# Designing a minibinder against an ASCH domain protein

The target is an ASCH domain-containing protein from an unclassified Mesorhizobium.

Target sequence: MSAHRIFRAPIGSLIAWSDATPQPPERHRKKLSQWQSNNSRGRLIRKQGEAVVGTISLPASFTLHEADYGSGGVVAVRVLRTFSLDSRLRFTLLERPAMGAVRVLDRPGEDAELVHLAQNRADAEEWLTRHFYPNAVLNQITADEIAADHVEGRAA

Starting binder sequence: NKDVIILEFIDPEENKTYRLRLPIEDSEEDVKKSIERFLKENGLSRSLFEEALKPFLEIAKKYLDLQ

Folding the sequences together gives this model.
């Protein structure tokens, strides 16, 4: 499916992207690594709609969290990938966030970014005791939200 | 096109998150220059970043068209 359809997926969805090319042999390590950059998956953490700042029009985009790197869980490098809606890659909605899961957002409002998807509110609150997000907002995924996504032509 | 990689450096001691944006087509040399500028502009210690440098370069090789 197109990037336009992914933009309507709920925050916390697991999404794959592909350039629809065959995987190179594993012995070709450089080519395999390059192929994997266009054939991977991530969790949808942020959407940014089209906007006008002064006289400049900013195109719509979305950001996926692909991977974490680090040692001991301390100083980590997070790999995020931002795609514009005109991306020519193919996207697949692998999984929606489960009912009852809790989004931990780094701030209120439309510019909020998902920093953690917890199984329930207690887990989200415990996670926040170990991660400093002073403006965090907890947002639980409800049955009404899932039903609304189903009705609004969730073509993702 | 407009696709970018965002490398997010998380400093738990300072409770700060820093972001470096890299266009997918950047060369290894341009990535290194971007890292150096990023450290200077944010006043970050090179030693704090060096622990992540090797994994960072491996990540960059995955996303960059390097020979």
């Amino acid at each position: 499916m197109s990037a336009h359809r992914i933009f309507r997926a709920p925050i916390g969805s697991l999404i794959a992207w592909s350039d629809a090319t065959p995987q190179p042999p594993e012995r070709h390590r450089k080519k395999l690594s390059q192929w994997q950059s266009n054939n991977s998956r991530g969790r949808l953490i942020r959407k940014q709609g089209e906007a006008v700042v002064g006289t400049i029009s900013l195109p719509a985009s979305f950001t996926l969290h692909e991977a974490d790197y680090g040692s001991g869980g301390v100083v980590a490098v997070r790999v995020l990938r931002t795609f514009s809606l005109d991306s020519r890659l193919r996207f697949t909605l692998l999984e929606r966030p489960a009912m009852g899961a809790v989004r931990v957002l780094d701030r209120p409002g439309e510019d909020a970014e998902l920093v953690h998807l917890a199984q329930n509110r207690a887990d989200a609150e415990e996670w926040l005791t170990r991660h400093f997000y002073p403006n965090a907002v907890l947002n639980q995924i409800t049955a009404d939200e899932i039903a609304a996504d189903h009705v609004e032509g969730r073509a993702a | 096109n407009k696709d970018v990689i965002i490398l997010e450096f998380i400093d738990p001691e300072e409770n700060k998150t820093y972001r470096l944006r890299l266009p997918i087509e950047d060369s290894e040399e341009d990535v290194k220059k971007s890292i150096e500028r990023f450290l200077k502009e944010n006043g970050l210690s090179r030693s704090l970043f060096e622990e992540a440098l090797k994994p960072f370069l491996e990540i960059a090789k995955k996303y960059l068209d390097l020979q």

All structures and binding changes here are computer predictions, not laboratory measurements.

## Variant 1

Does predicted binding drop after mutating the binder from R to I at position 19, I to L at 59 and D to Y at 65?

No, it stays about level with the reference, the best design so far. Strand residue 19 loses its salt bridge to target E113 but escapes the like charges of target R46 and R78, possibly an even trade. Helix residue 59 keeps target V79 while losing Y69 and V77, and loop residue 65 gives up its hydrogen bond to target Q34.

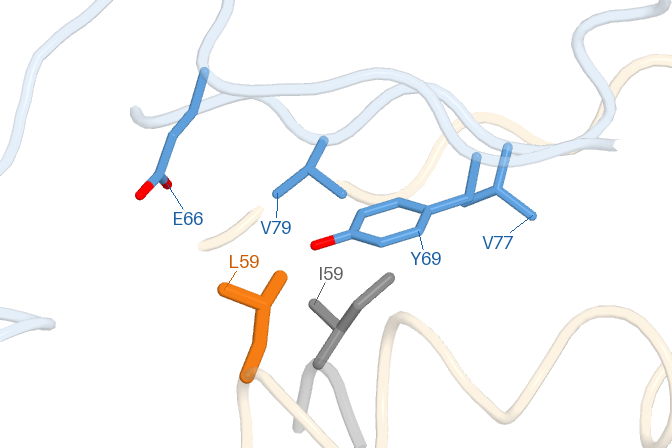
I to L at position 59 beside target Y69, V77 and V79, with the old side chain gray, the new one orange and target residues blue. In every panel, a dashed line is a polar contact in that particular model; the description keeps to bonds found in a majority of the models.

## Variant 2

Can N to D at position 1, V to E at 4 and F to L at 9 be regarded as beneficial?

No, they are predicted to be inconsequential. Position 1 still lacks a lasting contact, and L9 meets target V75 as F9 did. Position 4 bonds to target T82 through its backbone, which probably explains its tolerance.

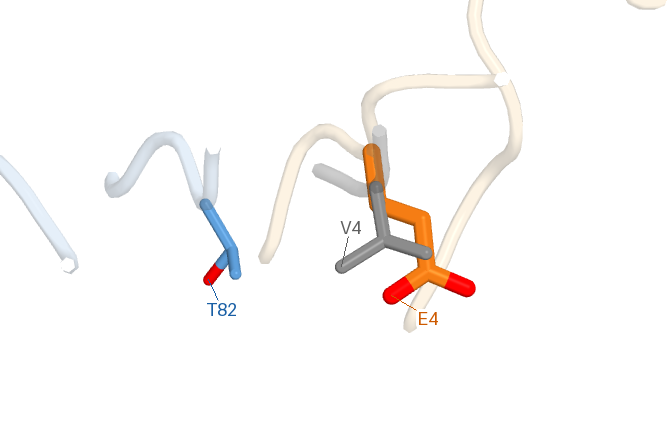
V to E at position 4, beside target T82.

## Variant 3

Does modelled binding rise after L to Y at position 7 and N to Q at 15?

No, it stays flat. Y7 covers target V77 and V79 as the leucine did, so a ring fits this strand position. Meanwhile, Q15 loses target F132, and binder Y63 loses its hydrogen bond to target E66.

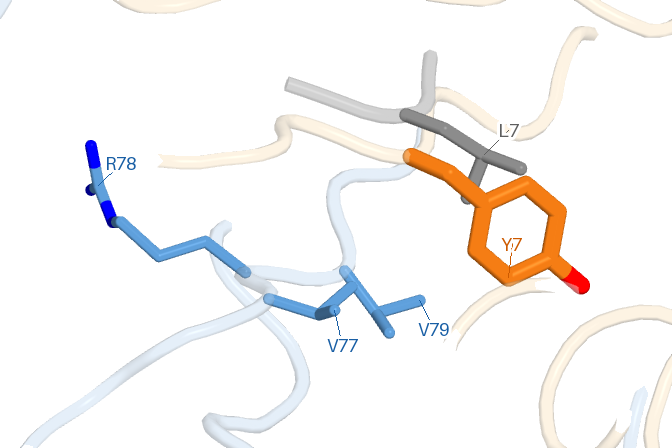
L to Y at position 7, beside target V77, R78 and V79.

## Variant 4

Is predicted binding weaker after D to E at position 3 and L to M at 48?

No, it holds roughly steady. The longer loop residue E3 trades a salt bridge with target R81 for contact with F83 and a hydrogen bond to S87. Helix position 48 loses only a glancing contact with target V75.

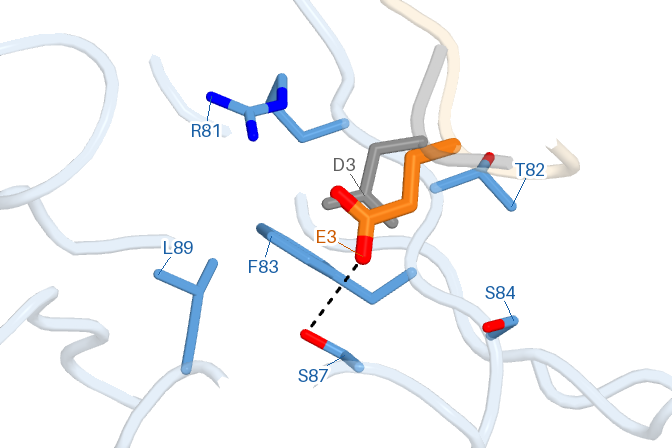
D to E at position 3, near target R81, F83 and S87.

## Variant 5

Do I to E at position 6, N to G at 15 and I to V at 24 benefit the design?

No, predicted binding hardly changes, although the binder shifts. The backbone partner of position 6 switches from target L80 to R78, and E6 forms a salt bridge with R78 while nearing the like charge of E113. G15 loses target F132, and V24 no longer grazes target R81.

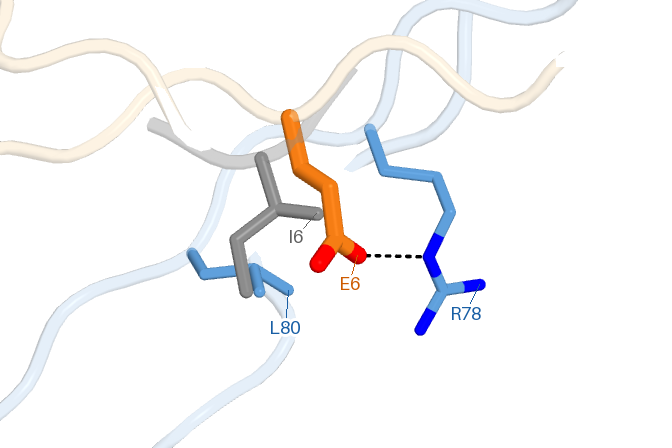
I to E at position 6 near target R78 and L80, with the old binder laid onto the new pose.

## Variant 6

Does computed binding rise with N to T at position 1, D to K at 3 and L to E at 7?

No, it falls, and the binder cannot be placed reliably. K3 would face target R81 with a like charge, and E7 would press a charge against target V77 and V79. Either could be responsible.

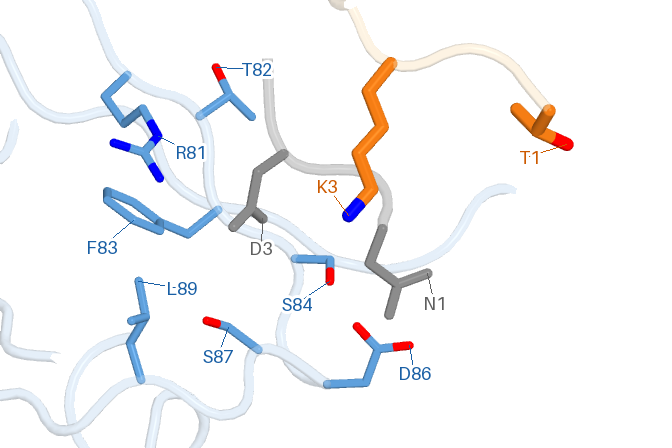
D to K at position 3 and N to T at 1 near target R81 and F83, laid onto the reference pose.

## Variant 7

Does predicted binding go down after L to E at position 7, E to D at 8 and Q to N at 67?

Yes, it goes down, leaving the placement uncertain. A charge against the target's valines is again suspect. However, the shorter D8 might also weaken the salt bridge to target R78, and Q67 had a backbone hydrogen bond to target K30.

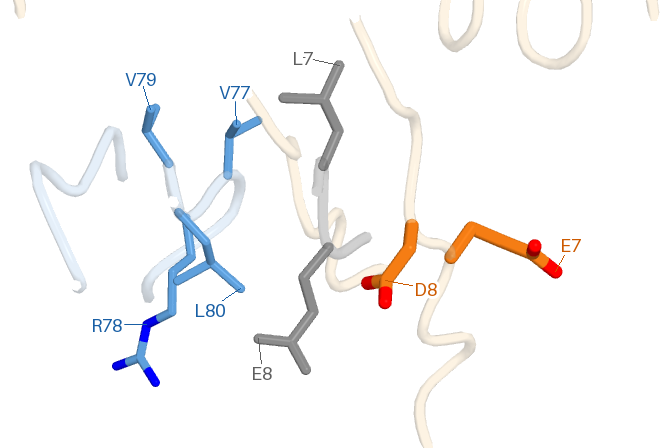
E to D at position 8 and L to E at 7, beside target V77, R78 and V79.

## Variant 8

Are V to H at position 4, R to N at 19 and I to W at 59 favorable?

No, their predicted effect is negligible. H4 keeps the backbone bond to target T82 and also leans against it, while N19 sheds both attraction and repulsion. Bulky W59 finds room against target E66, Y69 and V79, though binder Y63 loses its own contact with V79.

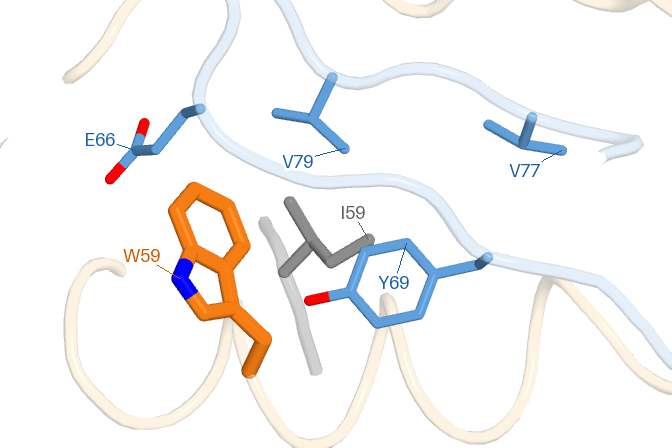
I to W at position 59, beside target E66, Y69 and V79.

## Variant 9

Does modelled binding increase after L to K at position 7 and F to L at 9?

No, it falls sharply, with no dependable binding arrangement. L9 was tolerated in variant 2, so K7 is the likelier cause. Target V77 and V79 cannot replace the water that a buried charge gives up.

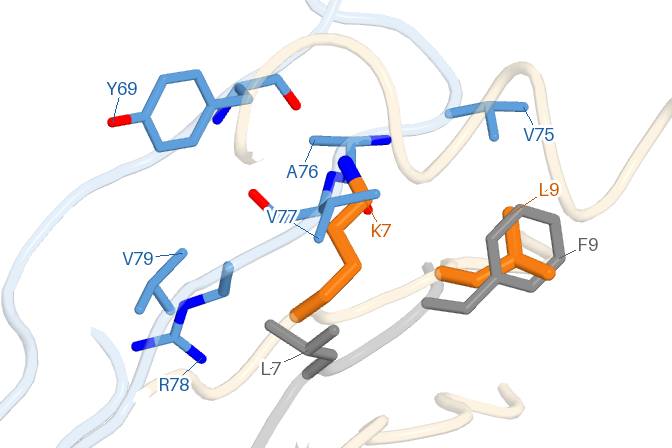
L to K at position 7 and F to L at 9 near target V75, V77 and V79, laid onto the reference pose.

## Variant 10

Does predicted binding decline with L to E at position 7, I to Y at 59 and Y to L at 63?

Yes, steeply, and the binder's position becomes unclear. All three original residues touched target V79. Besides the charge at 7, leucine at helix position 63 cannot make tyrosine's hydrogen bond to target E66, though the individual effects remain unknown.

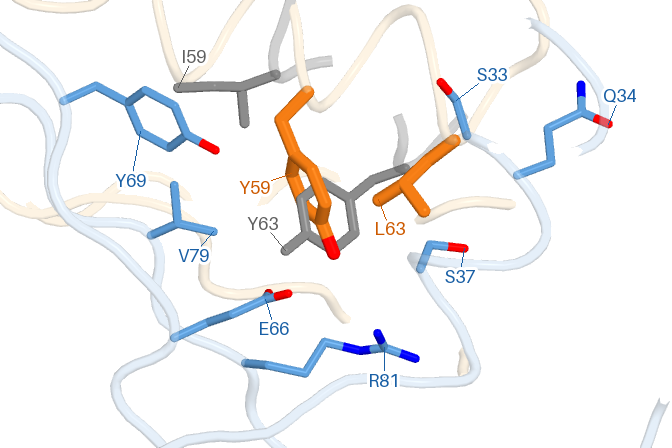
Y to L at position 63 and I to Y at 59 near target E66, Y69 and V79, laid onto the reference pose.

## Variant 11

Can F to R at position 9 and D to E at 65 be considered helpful?

No, they are predicted to be detrimental, and no trustworthy complex emerges. E65 might disturb the hydrogen bond to target Q34, but variant 1 tolerated losing it. That points toward R9, a charge replacing a ring against nonpolar target V75.

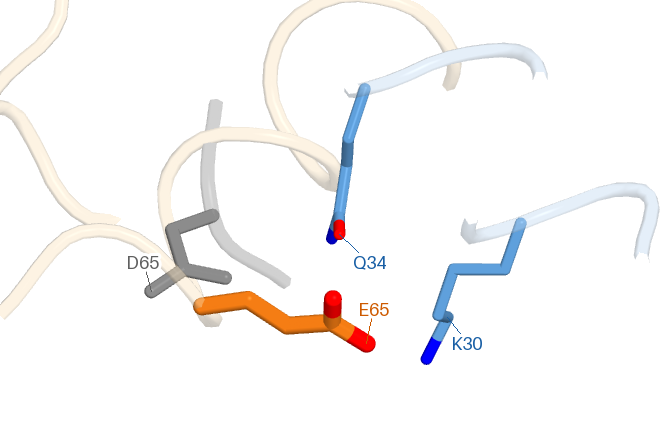
D to E at position 65 near target K30 and Q34, laid onto the reference pose.

## Variant 12

Does computed binding rise after P to I at position 12 and R to Y at 19?

No, it drops heavily, and the placement is doubtful. P12 only brushed target V74, and the salt bridge from R19 to target E113 was dispensable earlier, so these contacts do not explain the result. Proline may help shape the binder's loop.

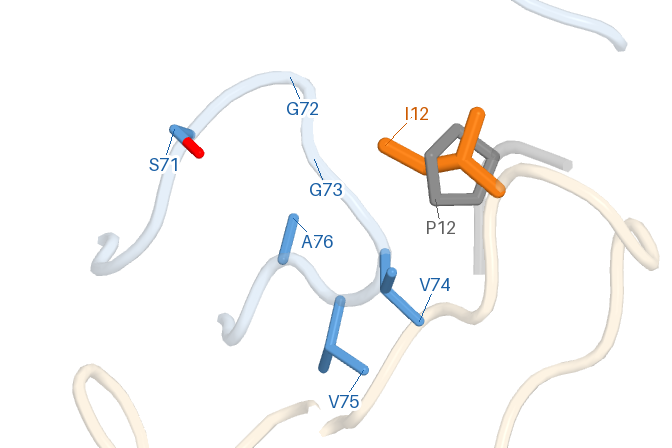
P to I at position 12, near target V74 and V75.

## Variant 13

Does predicted binding weaken after V to L at position 4 and E to K at 8?

No, it stays level. Both positions keep their backbone bonds, to target T82 and R78 respectively. K8 exchanges the salt bridge with target R78 for one with E113 and adds a hydrogen bond to Y133, so either charge can find a partner here.

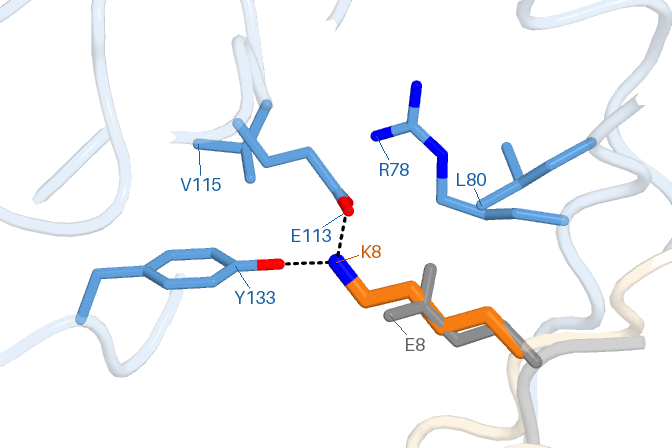
E to K at position 8, beside target R78, E113 and Y133.

## Variant 14

Are E to F at position 8, R to L at 19 and Q to D at 67 beneficial?

No, they are predicted to be highly detrimental, with no well-defined complex. F8 and L19 remove the salt bridges to target R78 and E113 together, perhaps leaving those charges against greasy side chains. D67, near target K30, may also contribute.

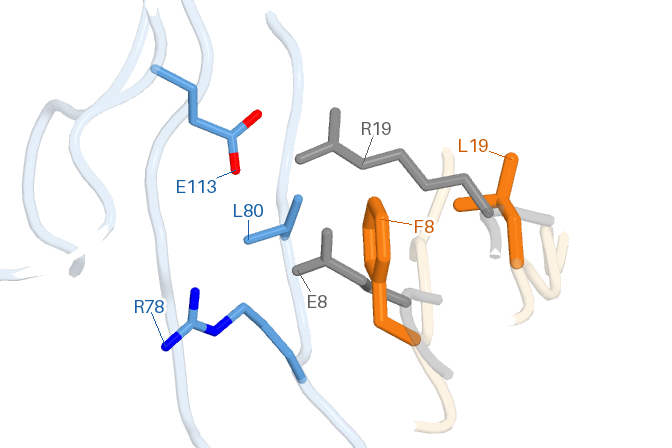
E to F at position 8 and R to L at 19, near target R78 and E113.

## Variant 15

Does modelled binding rise after N to M at position 15, L to F at 64 and L to M at 66?

Yes, it rises greatly, and this variant becomes the reference. M15 keeps the contact with target F132, and its flexible, nonpolar side chain may suit that ring better. In the tail, F64 skims target Q34, while M66 loses a backbone bond to target K30 and only brushes K30 and Q34. These modest changes do not clearly explain the gain or single out one mutation.

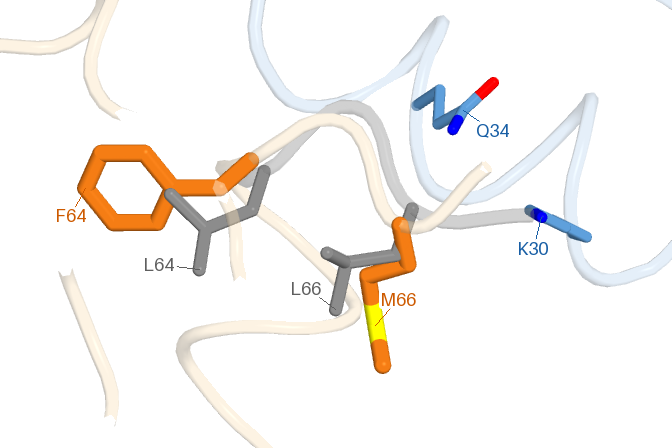
L to M at position 66 and L to F at 64, near target K30 and Q34.

## Variant 16

Does predicted binding go down after L to F at position 7 and F to Y at 64?

No, it goes up, and both mutations join the reference. L7 reached only target V79 in the previous reference, whereas F7 spans V77 and V79, plausibly covering more nonpolar surface. Y64 has no persistent contact, but binder D65 gains a salt bridge to target K30, so the credit is uncertain.

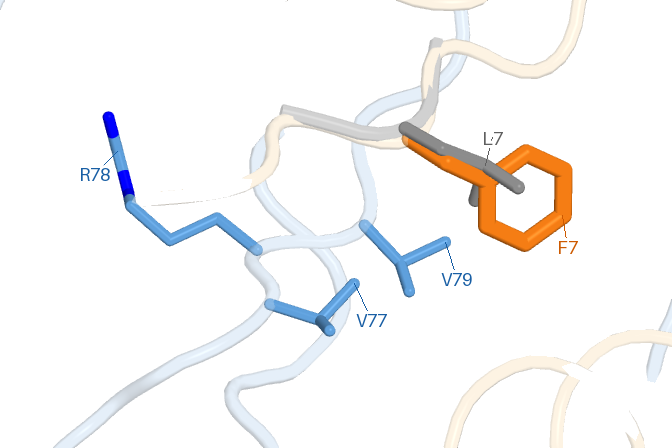
L to F at position 7, beside target V77, R78 and V79.

## Variant 17

Can I to V at position 5, R to L at 19 and I to V at 59 be regarded as beneficial?

No, predicted binding is much weaker. The shorter V5 only grazes target R81, against which I5 rested, and L19 loses the salt bridge to target E113. V59 swaps target V77 for V79, while binder Y63 loses packing against E66 and V79. The smaller side chains may loosen the fit.

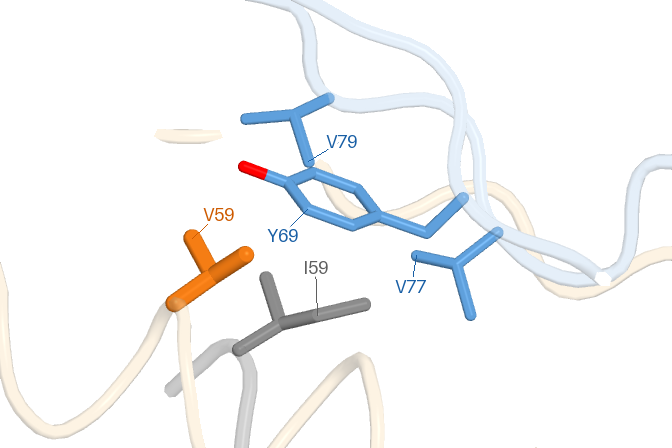
I to V at position 59, beside target Y69, V77 and V79.

## What the predictions favor

Variant 16 is the best design, predicted to bind far better than the start. It carries F7, M15, Y64 and M66.

Final binder sequence: NKDVIIFEFIDPEEMKTYRLRLPIEDSEEDVKKSIERFLKENGLSRSLFEEALKPFLEIAKKYYDMQ

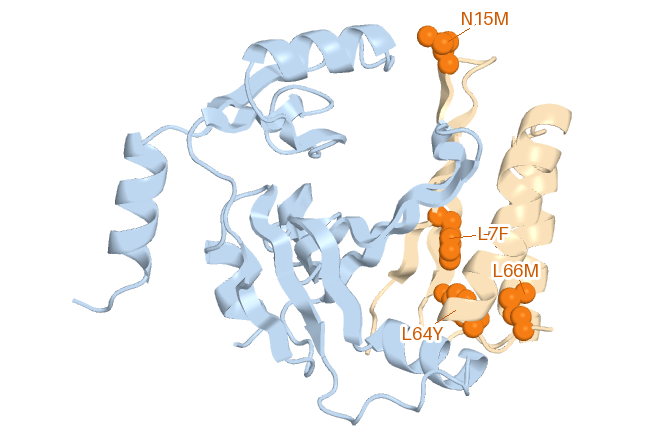
The final complex, with the target pale blue, the binder pale orange and side chains that differ from the start as orange spheres.

The predictions favor a binder strand whose backbone, at positions 4, 6, 8 and 10, pairs with target T82, L80, R78 and A76. Position 4 accepts varied side chains. Positions 7 and 9 suit large, uncharged residues against target V75, V77 and V79, and every variant with a charge at either fared worse.

Position 8 suits a long charged side chain that reaches target R78 or E113. Binder D3 and I5 meet target R81, while I59 and Y63 rest against target Y69, V77, V79 and E66. Position 59 tolerates leucine or tryptophan. M15 against target F132 and the altered tail near K30 are worth keeping, though neither was tested alone.

Above all, the predictions argue against charges on the target's valines. More tentatively, they discourage replacing P12, shrinking positions 5 and 59 together, or removing the charges at 8 and 19 at once.